The target is the F5/8 type C domain of hemocytin from Bombyx mori.

Target sequence: CTEPLGLIGELPLENIQVSSNSEEKDYLSINGNRGWKPLYNTPGWVMFDFTGPRNITGILTKGGNDGWVTSYKVLYTSDFETFNPVIDKDGKEKIFPANFDGIVSVTNEFHPPIRARYLKVLPQKWNKNIELRIEPIGC

Starting antibody Fv, with residues prefixed H: (heavy) or L: (light) and numbered sequentially along each chain: VH: QVQLVQSGAEVKKPGASVKVSCKAFGYTFTDSVIHWVRQAPGQGLEWVGWIVPKKGNTRYAQKFQGRVTMTRDTSISTAYMELSRLRSDDTAVYYCARIDWDSGIFFGSWGQGTMVTVSS VL: DIQMTQSPSSVSASVGDRVTIACQASQYIDKFVNWYQQRPGKAPQLLIYKASTLESGVPSRFSGSGSGTDFTLTINSLQPEDFATYYCQQVYTELLTFGGGTKLEIK

The predicted pose of the binder on its target:
């Protein structure tokens, strides 16, 4: 259960929403040479609509030439009304460590896997600017 | 310290165009986004669109698509909003406002407003 | 587009009263709501951003709360200078929208 679910997995661009700069959301592709940059670092987010529930086992991220995300949080939902945070073992919203440069990918795994239609990723900290390439992983 | 200074009031006839300017002071013009907001007399605030001065790219509210054009001249730190095919219901005060790129503070600085009156 | 429904449309209150203004988003917007005060004849001024953070120079009698879809602006101990119209605004997407406004009349 480690298949690409995002742009590499051929999710249509129309199924991906971003907080701003939506004309450049194709730059979210992991295979590209730069990442998506919002117009503002706050707010910054990306949301995937998988059109139906998926088993989401992880997220792969990269940065870019003008910056990279160093931590993010994750929300998920199937009804688009109540967004649930991914929780750590202490019952608090989990903050995932992300990239430490603009080049090397970082994968974070969900234990247990998430079953949801919508996955939302919200950068929390970054170096220079938010610049993000991202691929959800699952089946 | 941050200031946005707008051009003066305009009176126009229906069918004409108007171009409002917004000159920025006290910050690096290309490091922010300029928004335009209007307010008809006695009415609420209505978002018109934004321009990114660095690249010149824009986004407009659907209501204004095809009638509004936002531009800028980075050499004089000035943003412009042009509205064409004016109607009487375009009578409003037009404001520019800026967003601090890094802090996430939206519209902490507003221009003084430009009254545009469209009358026959 | 995200609709912002603001209530009430107007309110009359006395100096010293506590006033609460509500704003509801048509979909989830996290905490990305701003509140503005507009005095007659003046440009709007930012009061609160990120739902609850006071802008510099704003008196502590103003407070904001909420997340998700439901947000409030509260004015404790209303002062005469608080006569104004108040607007909420979602800043969650790049297509910004304002609430319809609440006119506060001091009586």
């Amino acid at each position: 259960c480690t298949e690409p679910l995002g742009l590499i997995g051929e999710l249509p661009l129309e199924n991906i929403q971003v907080s701003s700069n939506s004309e450049e959301k194709d730059y979210l592709s992991i295979n590209g040479n730069r990442g998506w940059k919002p117009l503002y670092n706050t707010p910054g987010w990306v949301m995937f609509d998988f059109t139906g529930p998926r088993n989401i086992t992880g997220i792969l991220t990269k940065g870019g030439n003008d910056g990279w995300v160093t931590s993010y949080k994750v929300l998920y939902t199937s009804d688009f009304e109540t967004f649930n945070p991914v929780i750590d073992k202490d019952g608090k919203e989990k903050i995932f460590p992300a990239n430490f440069d603009g080049i090397v990918s970082v994968t974070n795994e969900f234990h247990p896997p998430i079953r949801a239609r919508y996955l939302k990723v919200l950068p929390q900290k970054w170096n220079k600017n938010i610049e993000l390439r991202i691929e959800p992983i699952g089946c | 310290q941050v200031q946005l200074v707008q051009s003066g009031a305009e009176v126009k006839k229906p069918g004409a165009s108007v171009k409002v300017s917004c000159k920025a002071f006290g910050y690096t013009f290309t490091d922010s986004v300029i928004h335009w907001v209007r307010q008809a007399p006695g009415q609420g605030l209505e978002w018109v669109g934004w321009i990114v001065p660095k690249k010149g790219n824009t986004r407009y509210a659907q209501k204004f698509q095809g009638r509004v054009t936002m531009t800028r001249d980075t050499s004089i730190s000035t943003a412009y909003m042009e509205l064409s095919r004016l109607r009487s219901d375009d009578t409003a005060v037009y404001y520019c406002a800026r967003i601090d790129w890094d802090s996430g503070i939206f519209f902490g600085s507003w221009g003084q407003g430009t009254m545009v009156t469209v009358s026959s | 587009d995200i609709q912002m429904t603001q209530s009430p449309s107007s309110v009359s209150a006395s100096v010293g009263d506590r006033v609460t203004i509500a704003c509801q988003a048509s979909q989830y917007i996290d905490k990305f709501v701003n509140w503005y005060q507009q005095r007659p004849g003046k440009a709007p001024q930012l009061l609160i951003y990120k739902a609850s953070t006071l802008e510099s120079g704003v008196p502590s009698r103003f407070s904001g709360s909420g997340s998700g879809t439901d947000f409030t602006l509260t004015i404790n101990s209303l002062q005469p200078e608080d006569f104004a119209t108040y607007y909420c605004q979602q800043v969650y997407t790049e297509l910004l929208t304002f609430g319809g406004g609440t006119k506060l009349e001091i009586k």

All structures and binding effects described here are computed predictions, not measurements.

## H:His35 to Tyr

H:His35, in CDR-H1, forms a hydrogen bond with target Tyr40. If the mutation to Tyr goes ahead, the starting design is predicted to remain by far the better binder.

The mutant cannot be placed reliably on the target. Tyrosine can also form hydrogen bonds, but it is longer than histidine and probably does not fit beside target Tyr40. The starting sequence stays as the working design.

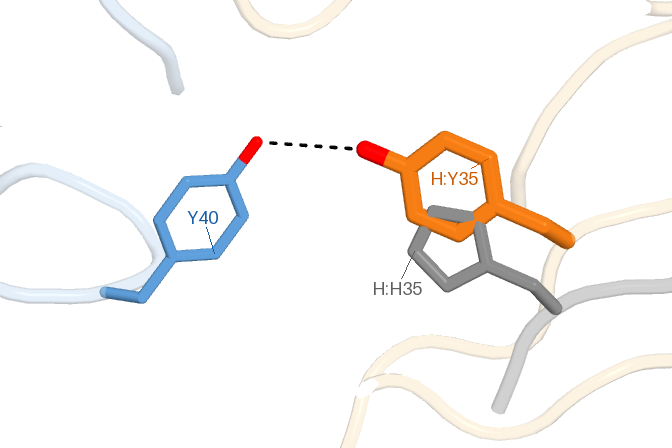
H:His35 to Tyr is shown beside target Tyr40, with the old side chain in gray, the new one in orange and the target in blue. Here and below, any dashes link polar atoms that lie close in one sampled model; a bond that most other predictions lack is treated as absent in the text.

## L:Tyr28 to Lys

L:Tyr28, in CDR-L1, rests against target Leu75 and Phe83. In the prediction, the Lys mutant looks like a large step backward.

No dependable binding arrangement emerges. The likely reason is that this hydrophobic patch suits a broad aromatic ring much better than a flexible chain with a charged tip. L:Tyr28 stays.

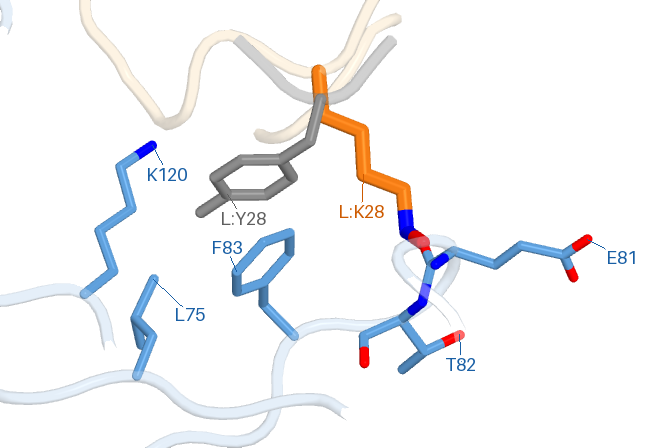
L:Tyr28 to Lys is shown with target Leu75, Phe83 and Lys120.

## H:Asn57 to Phe

H:Asn57, in CDR-H2, only grazes target Glu23. The computed read on H:Asn57 to Phe is probably no real difference in affinity.

The new ring lies against target Glu23 and Glu24, while L:Gln27 gains contact with target Phe80 and L:Thr93 with target Trp45. However, H:His35 loses its hydrogen bond to target Tyr40, L:Tyr92 loses its packing against target Lys120, and L:Glu94 comes close to the like charge of target Glu23. These changes may cancel, and the mutation is not kept.

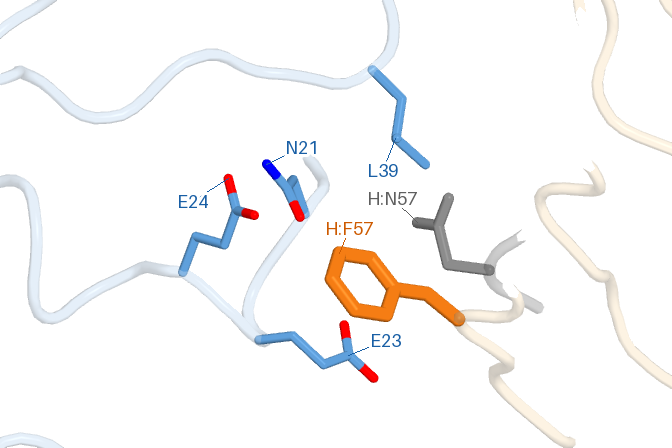
H:Asn57 to Phe is shown with target Asn21, Glu23, Glu24 and Leu39.

## L:Lys50 to Gln

L:Lys50, in CDR-L2, sits against target Thr42. The predicted verdict on L:Lys50 to Gln is essentially unchanged binding.

Glutamine only brushes target Thr42, which now meets H:Ile105. Either the lysine contributes little or the heavy chain makes up for it. The working design keeps the lysine.

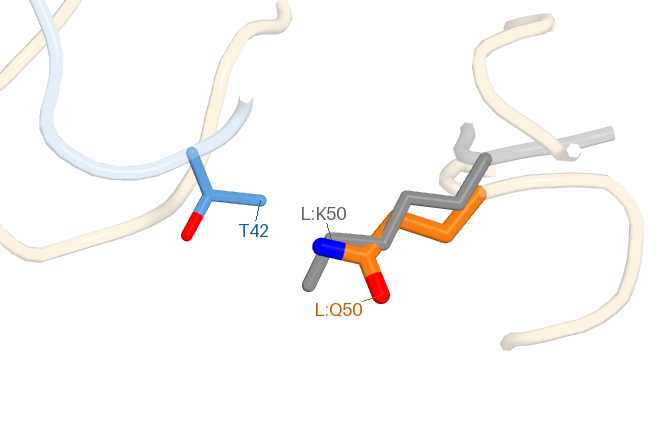
L:Lys50 to Gln is shown beside target Thr42.

## H:Lys55 to Ser

H:Lys55, in CDR-H2, makes a salt bridge with target Glu24. With Ser in its place, modelled binding is about the same as for the working design.

Serine makes no lasting contact. H:Asn57 now hydrogen-bonds to target Glu24, H:Ile105 meets target Thr42, and L:Glu94 bonds to the backbone of target Ser22, while L:Tyr92 loses its packing against target Lys120. The salt bridge seems dispensable, perhaps because a neighbor takes over its partner. The mutation is not carried forward.

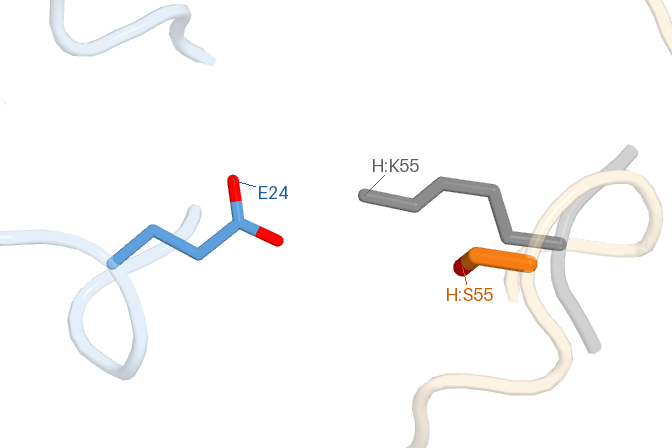
H:Lys55 to Ser is shown beside target Glu24.

## L:Glu94 to Leu

L:Glu94, in CDR-L3, follows a target loop: it pairs backbone to backbone with Ser19, lies against Ser20, and hydrogen-bonds to Ser22 and the backbone of Asn21. Carrying Leu here, the mutant is expected to bind far more weakly than the working design.

The prediction yields no trustworthy complex. A leucine side chain cannot accept hydrogen bonds, so it probably leaves polar groups on this loop without a partner. L:Glu94 stays.

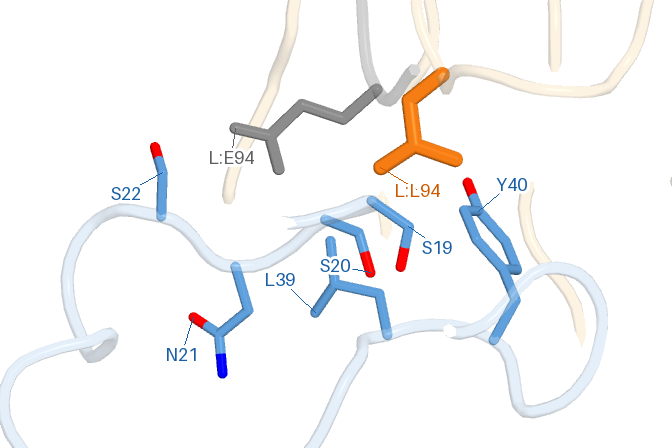
L:Glu94 to Leu is shown with target Ser19, Ser20, Asn21 and Ser22.

## L:Asp30 to Glu

L:Asp30, in CDR-L1, makes only glancing contact with target Lys73 and Leu122. If the mutation to Glu goes ahead, the working design is predicted to be outperformed as a binder.

Glutamate makes similarly light contact, with target Trp45 and Leu122. Elsewhere, L:Gln27 settles against target Phe80 and L:Tyr92 loses its packing against target Lys120. These contacts do not clearly explain the gain, though the longer side chain may bring its negative charge nearer the target's lysines. L:Glu30 joins the working design.

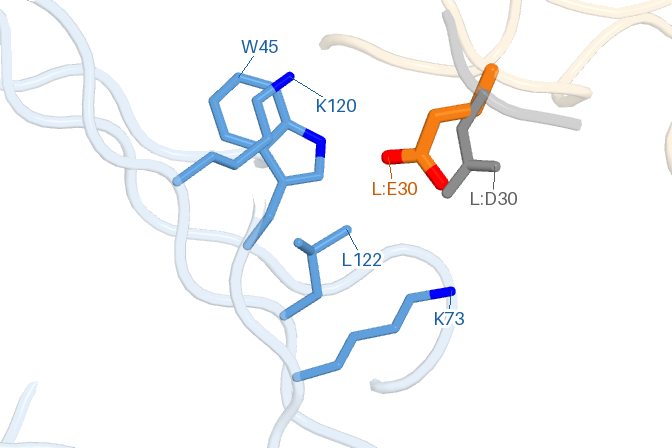
L:Asp30 to Glu is shown with target Trp45, Lys73, Lys120 and Leu122.

## L:Thr93 to Tyr

L:Thr93, in CDR-L3, just reaches target Ser19 and Trp45. The Tyr mutant looks like a slight improvement in predicted binding.

The tyrosine lies against target Gln17 and Trp45, and its ring probably covers surface that threonine is too short to use. L:Tyr93 is carried forward alongside L:Glu30.

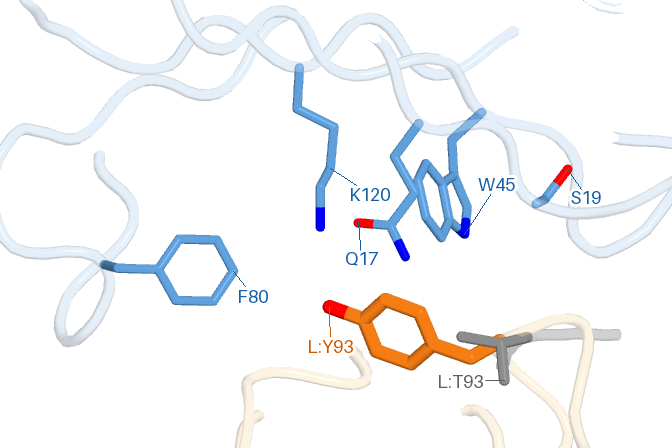
L:Thr93 to Tyr is shown with target Gln17, Ser19 and Trp45.

## L:Phe32 to Tyr

L:Phe32, in CDR-L1, covers target Thr42 and Pro43. The computed read on L:Phe32 to Tyr is probably no meaningful change in affinity.

Tyrosine keeps the same contacts. H:Val52 gains packing against target Leu39, as does L:Tyr92 against target Lys120, and H:Asn57 bonds to target Glu23, but H:His35 loses its bond to target Tyr40. The ring appears to do the work, with little added by a hydroxyl. The working design retains phenylalanine.

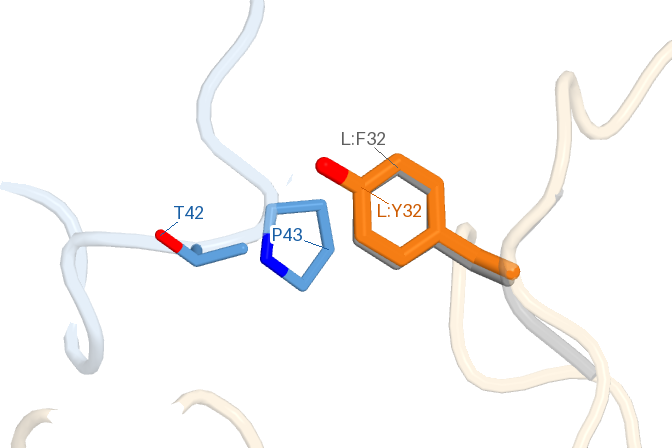
L:Phe32 to Tyr is shown with target Thr42 and Pro43.

## H:Gly104 to Leu

H:Gly104, in CDR-H3, has only faint contact with target Thr42. The predicted verdict on H:Gly104 to Leu is reduced binding.

Leucine presses against target Thr42, and H:Ser103 pairs with that residue backbone to backbone. H:Val52 also meets target Leu39, and H:Ile105 meets target Tyr40. However, H:Phe106 loses its hold on target Tyr40 and Pro43. Glycine may permit a loop shape that seats this ring, which would matter more than the added contacts. The glycine stays.

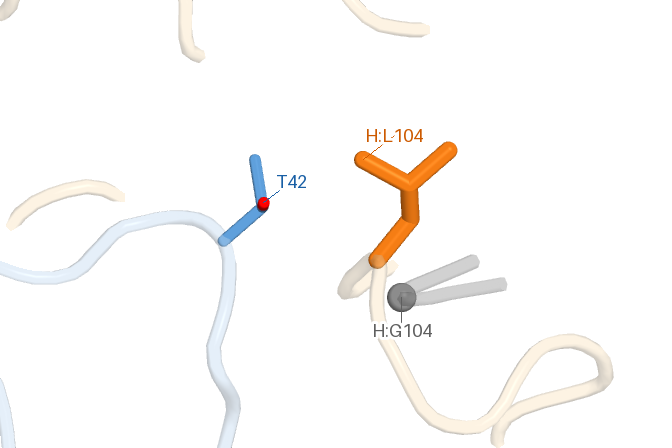
H:Gly104 to Leu is shown beside target Thr42.

## H:Trp101 to Leu

In the working design, H:Trp101 of CDR-H3 hydrogen-bonds to the backbone of target Leu39. With Leu in its place, binding is predicted to be stronger.

Leucine gives up that bond and nestles against target Tyr40. A compact hydrophobic side chain probably fits beside this ring better than the bulky indole does. H:Leu101 enters the working design.

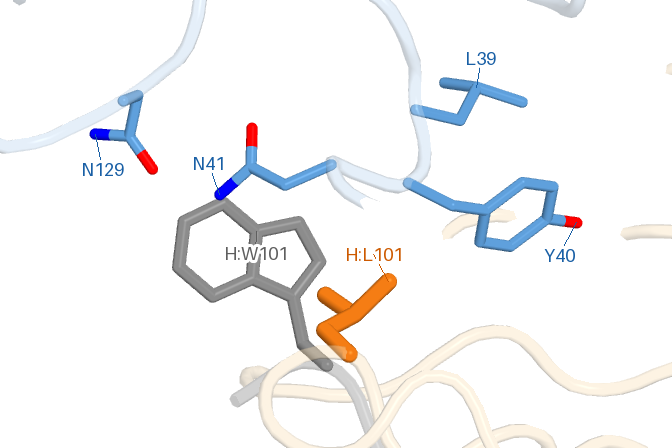
H:Trp101 to Leu is shown with target Leu39, Tyr40, Asn41 and Asn129.

## L:Glu94 to Gln

L:Glu94 still holds the target loop from Ser19 to Ser22, now with a hydrogen bond to the Ser22 backbone as well. Carrying Gln here, the mutant is expected to be a weaker binder than the working design.

Glutamine reproduces every contact, so the contacts alone do not explain the loss. A charged carboxylate may accept the loop's hydrogen bonds more strongly than a neutral amide. That would also fit the larger predicted loss with leucine, whose side chain accepts none. Glutamate is retained.

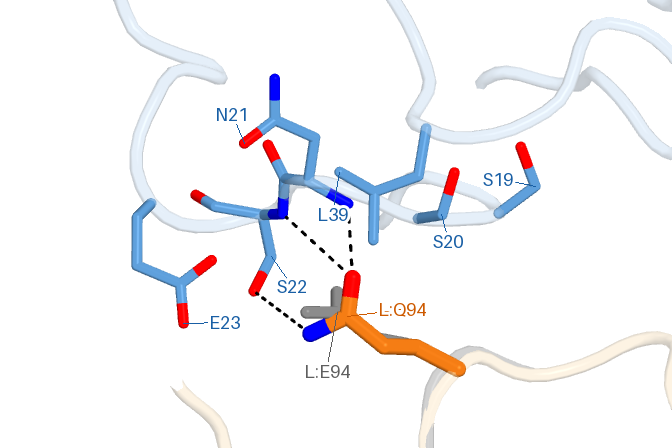
L:Glu94 to Gln is shown with target Ser19 through Glu23 and Leu39.

## H:Phe106 to Trp

H:Phe106, in CDR-H3, lies against target Tyr40 and Pro43. If the mutation to Trp goes ahead, the working design is predicted to be much the better binder.

Tryptophan keeps contact with target Tyr40 but loses Pro43, which meets L:Tyr92 instead. L:Glu94 also loses its bond to the backbone of target Ser22. The larger ring may disturb how both chains sit on the target, although the contact changes are modest for so large a drop. H:Phe106 stays.

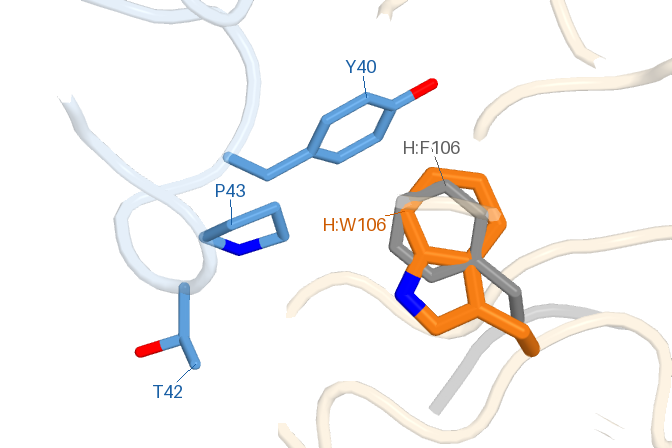
H:Phe106 to Trp is shown with target Tyr40, Thr42 and Pro43.

## L:Tyr92 to Arg

L:Tyr92, in CDR-L3, rests against target Trp45, makes a backbone hydrogen bond with it, and also bonds to target Lys120. In the prediction, the Arg mutant looks like a major setback.

Its position on the target is too uncertain to assign contacts. Arginine probably sacrifices the ring's fit against target Trp45 while placing a positive charge near target Lys120. The tyrosine is kept.

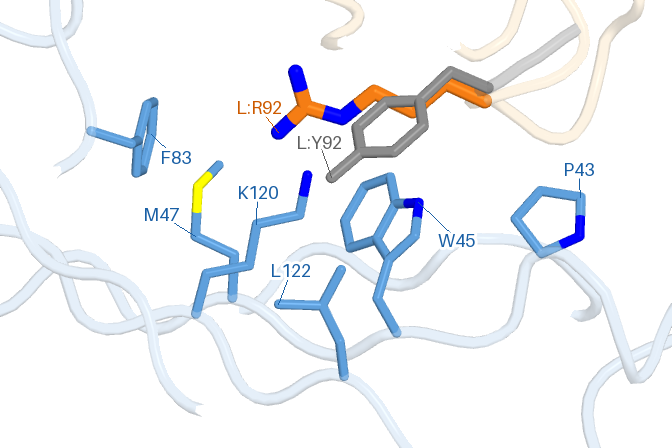
L:Tyr92 to Arg is shown with target Pro43, Trp45 and Lys120.

## The resulting design

The best design of the series carries L:Asp30 to Glu, L:Thr93 to Tyr and H:Trp101 to Leu. It is predicted to bind far better than the starting design, with moderate confidence in the modelled interface. In this model, L:Glu30 forms a salt bridge with target Lys73, which may help explain the benefit of the longer acid. H:Lys55 sits near the like charge of target Lys37.

Final sequence: VH: QVQLVQSGAEVKKPGASVKVSCKAFGYTFTDSVIHWVRQAPGQGLEWVGWIVPKKGNTRYAQKFQGRVTMTRDTSISTAYMELSRLRSDDTAVYYCARIDLDSGIFFGSWGQGTMVTVSS VL: DIQMTQSPSSVSASVGDRVTIACQASQYIEKFVNWYQQRPGKAPQLLIYKASTLESGVPSRFSGSGSGTDFTLTINSLQPEDFATYYCQQVYYELLTFGGGTKLEIK

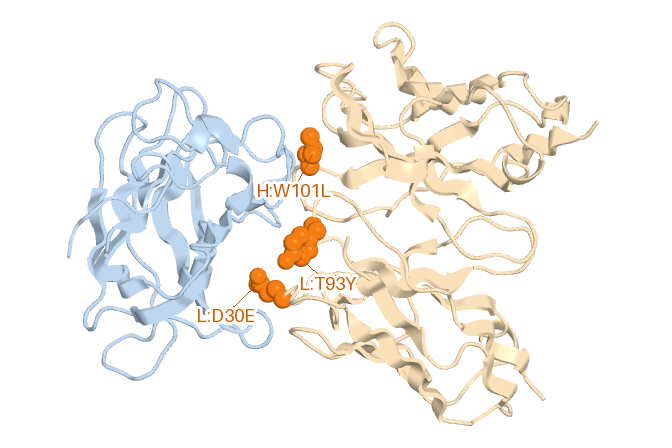
The whole final complex is shown with the target in pale blue, the binder in pale orange and the side chains that differ from the start as orange spheres.

## What this target wants from a binder

Around the target loop from Leu39 to Pro43, the predictions favor closely sized, mostly hydrophobic side chains. H:Val33, H:Ile99, H:Leu101 and H:Phe106 surround target Tyr40, with H:His35 as its polar partner, and H:Trp50 covers target Leu39. Either Phe or Tyr serves at L:32, and glycine is preferred to leucine at H:104.

Elsewhere, the predictions favor aromatic rings on the light chain: L:Tyr28 against target Leu75 and Phe83, and L:Tyr92 against target Trp45, with a smaller benefit from L:Tyr93. They also favor glutamate at L:94 for the target loop from Ser19 to Ser22, and at L:30 near target Lys73. The mutations tried at L:50, H:55 and H:57 make little predicted difference.

The predictions argue against extra bulk at H:35, H:104 and H:106, against a positive charge in place of L:Tyr28 or L:Tyr92, and against a neutral side chain at L:94.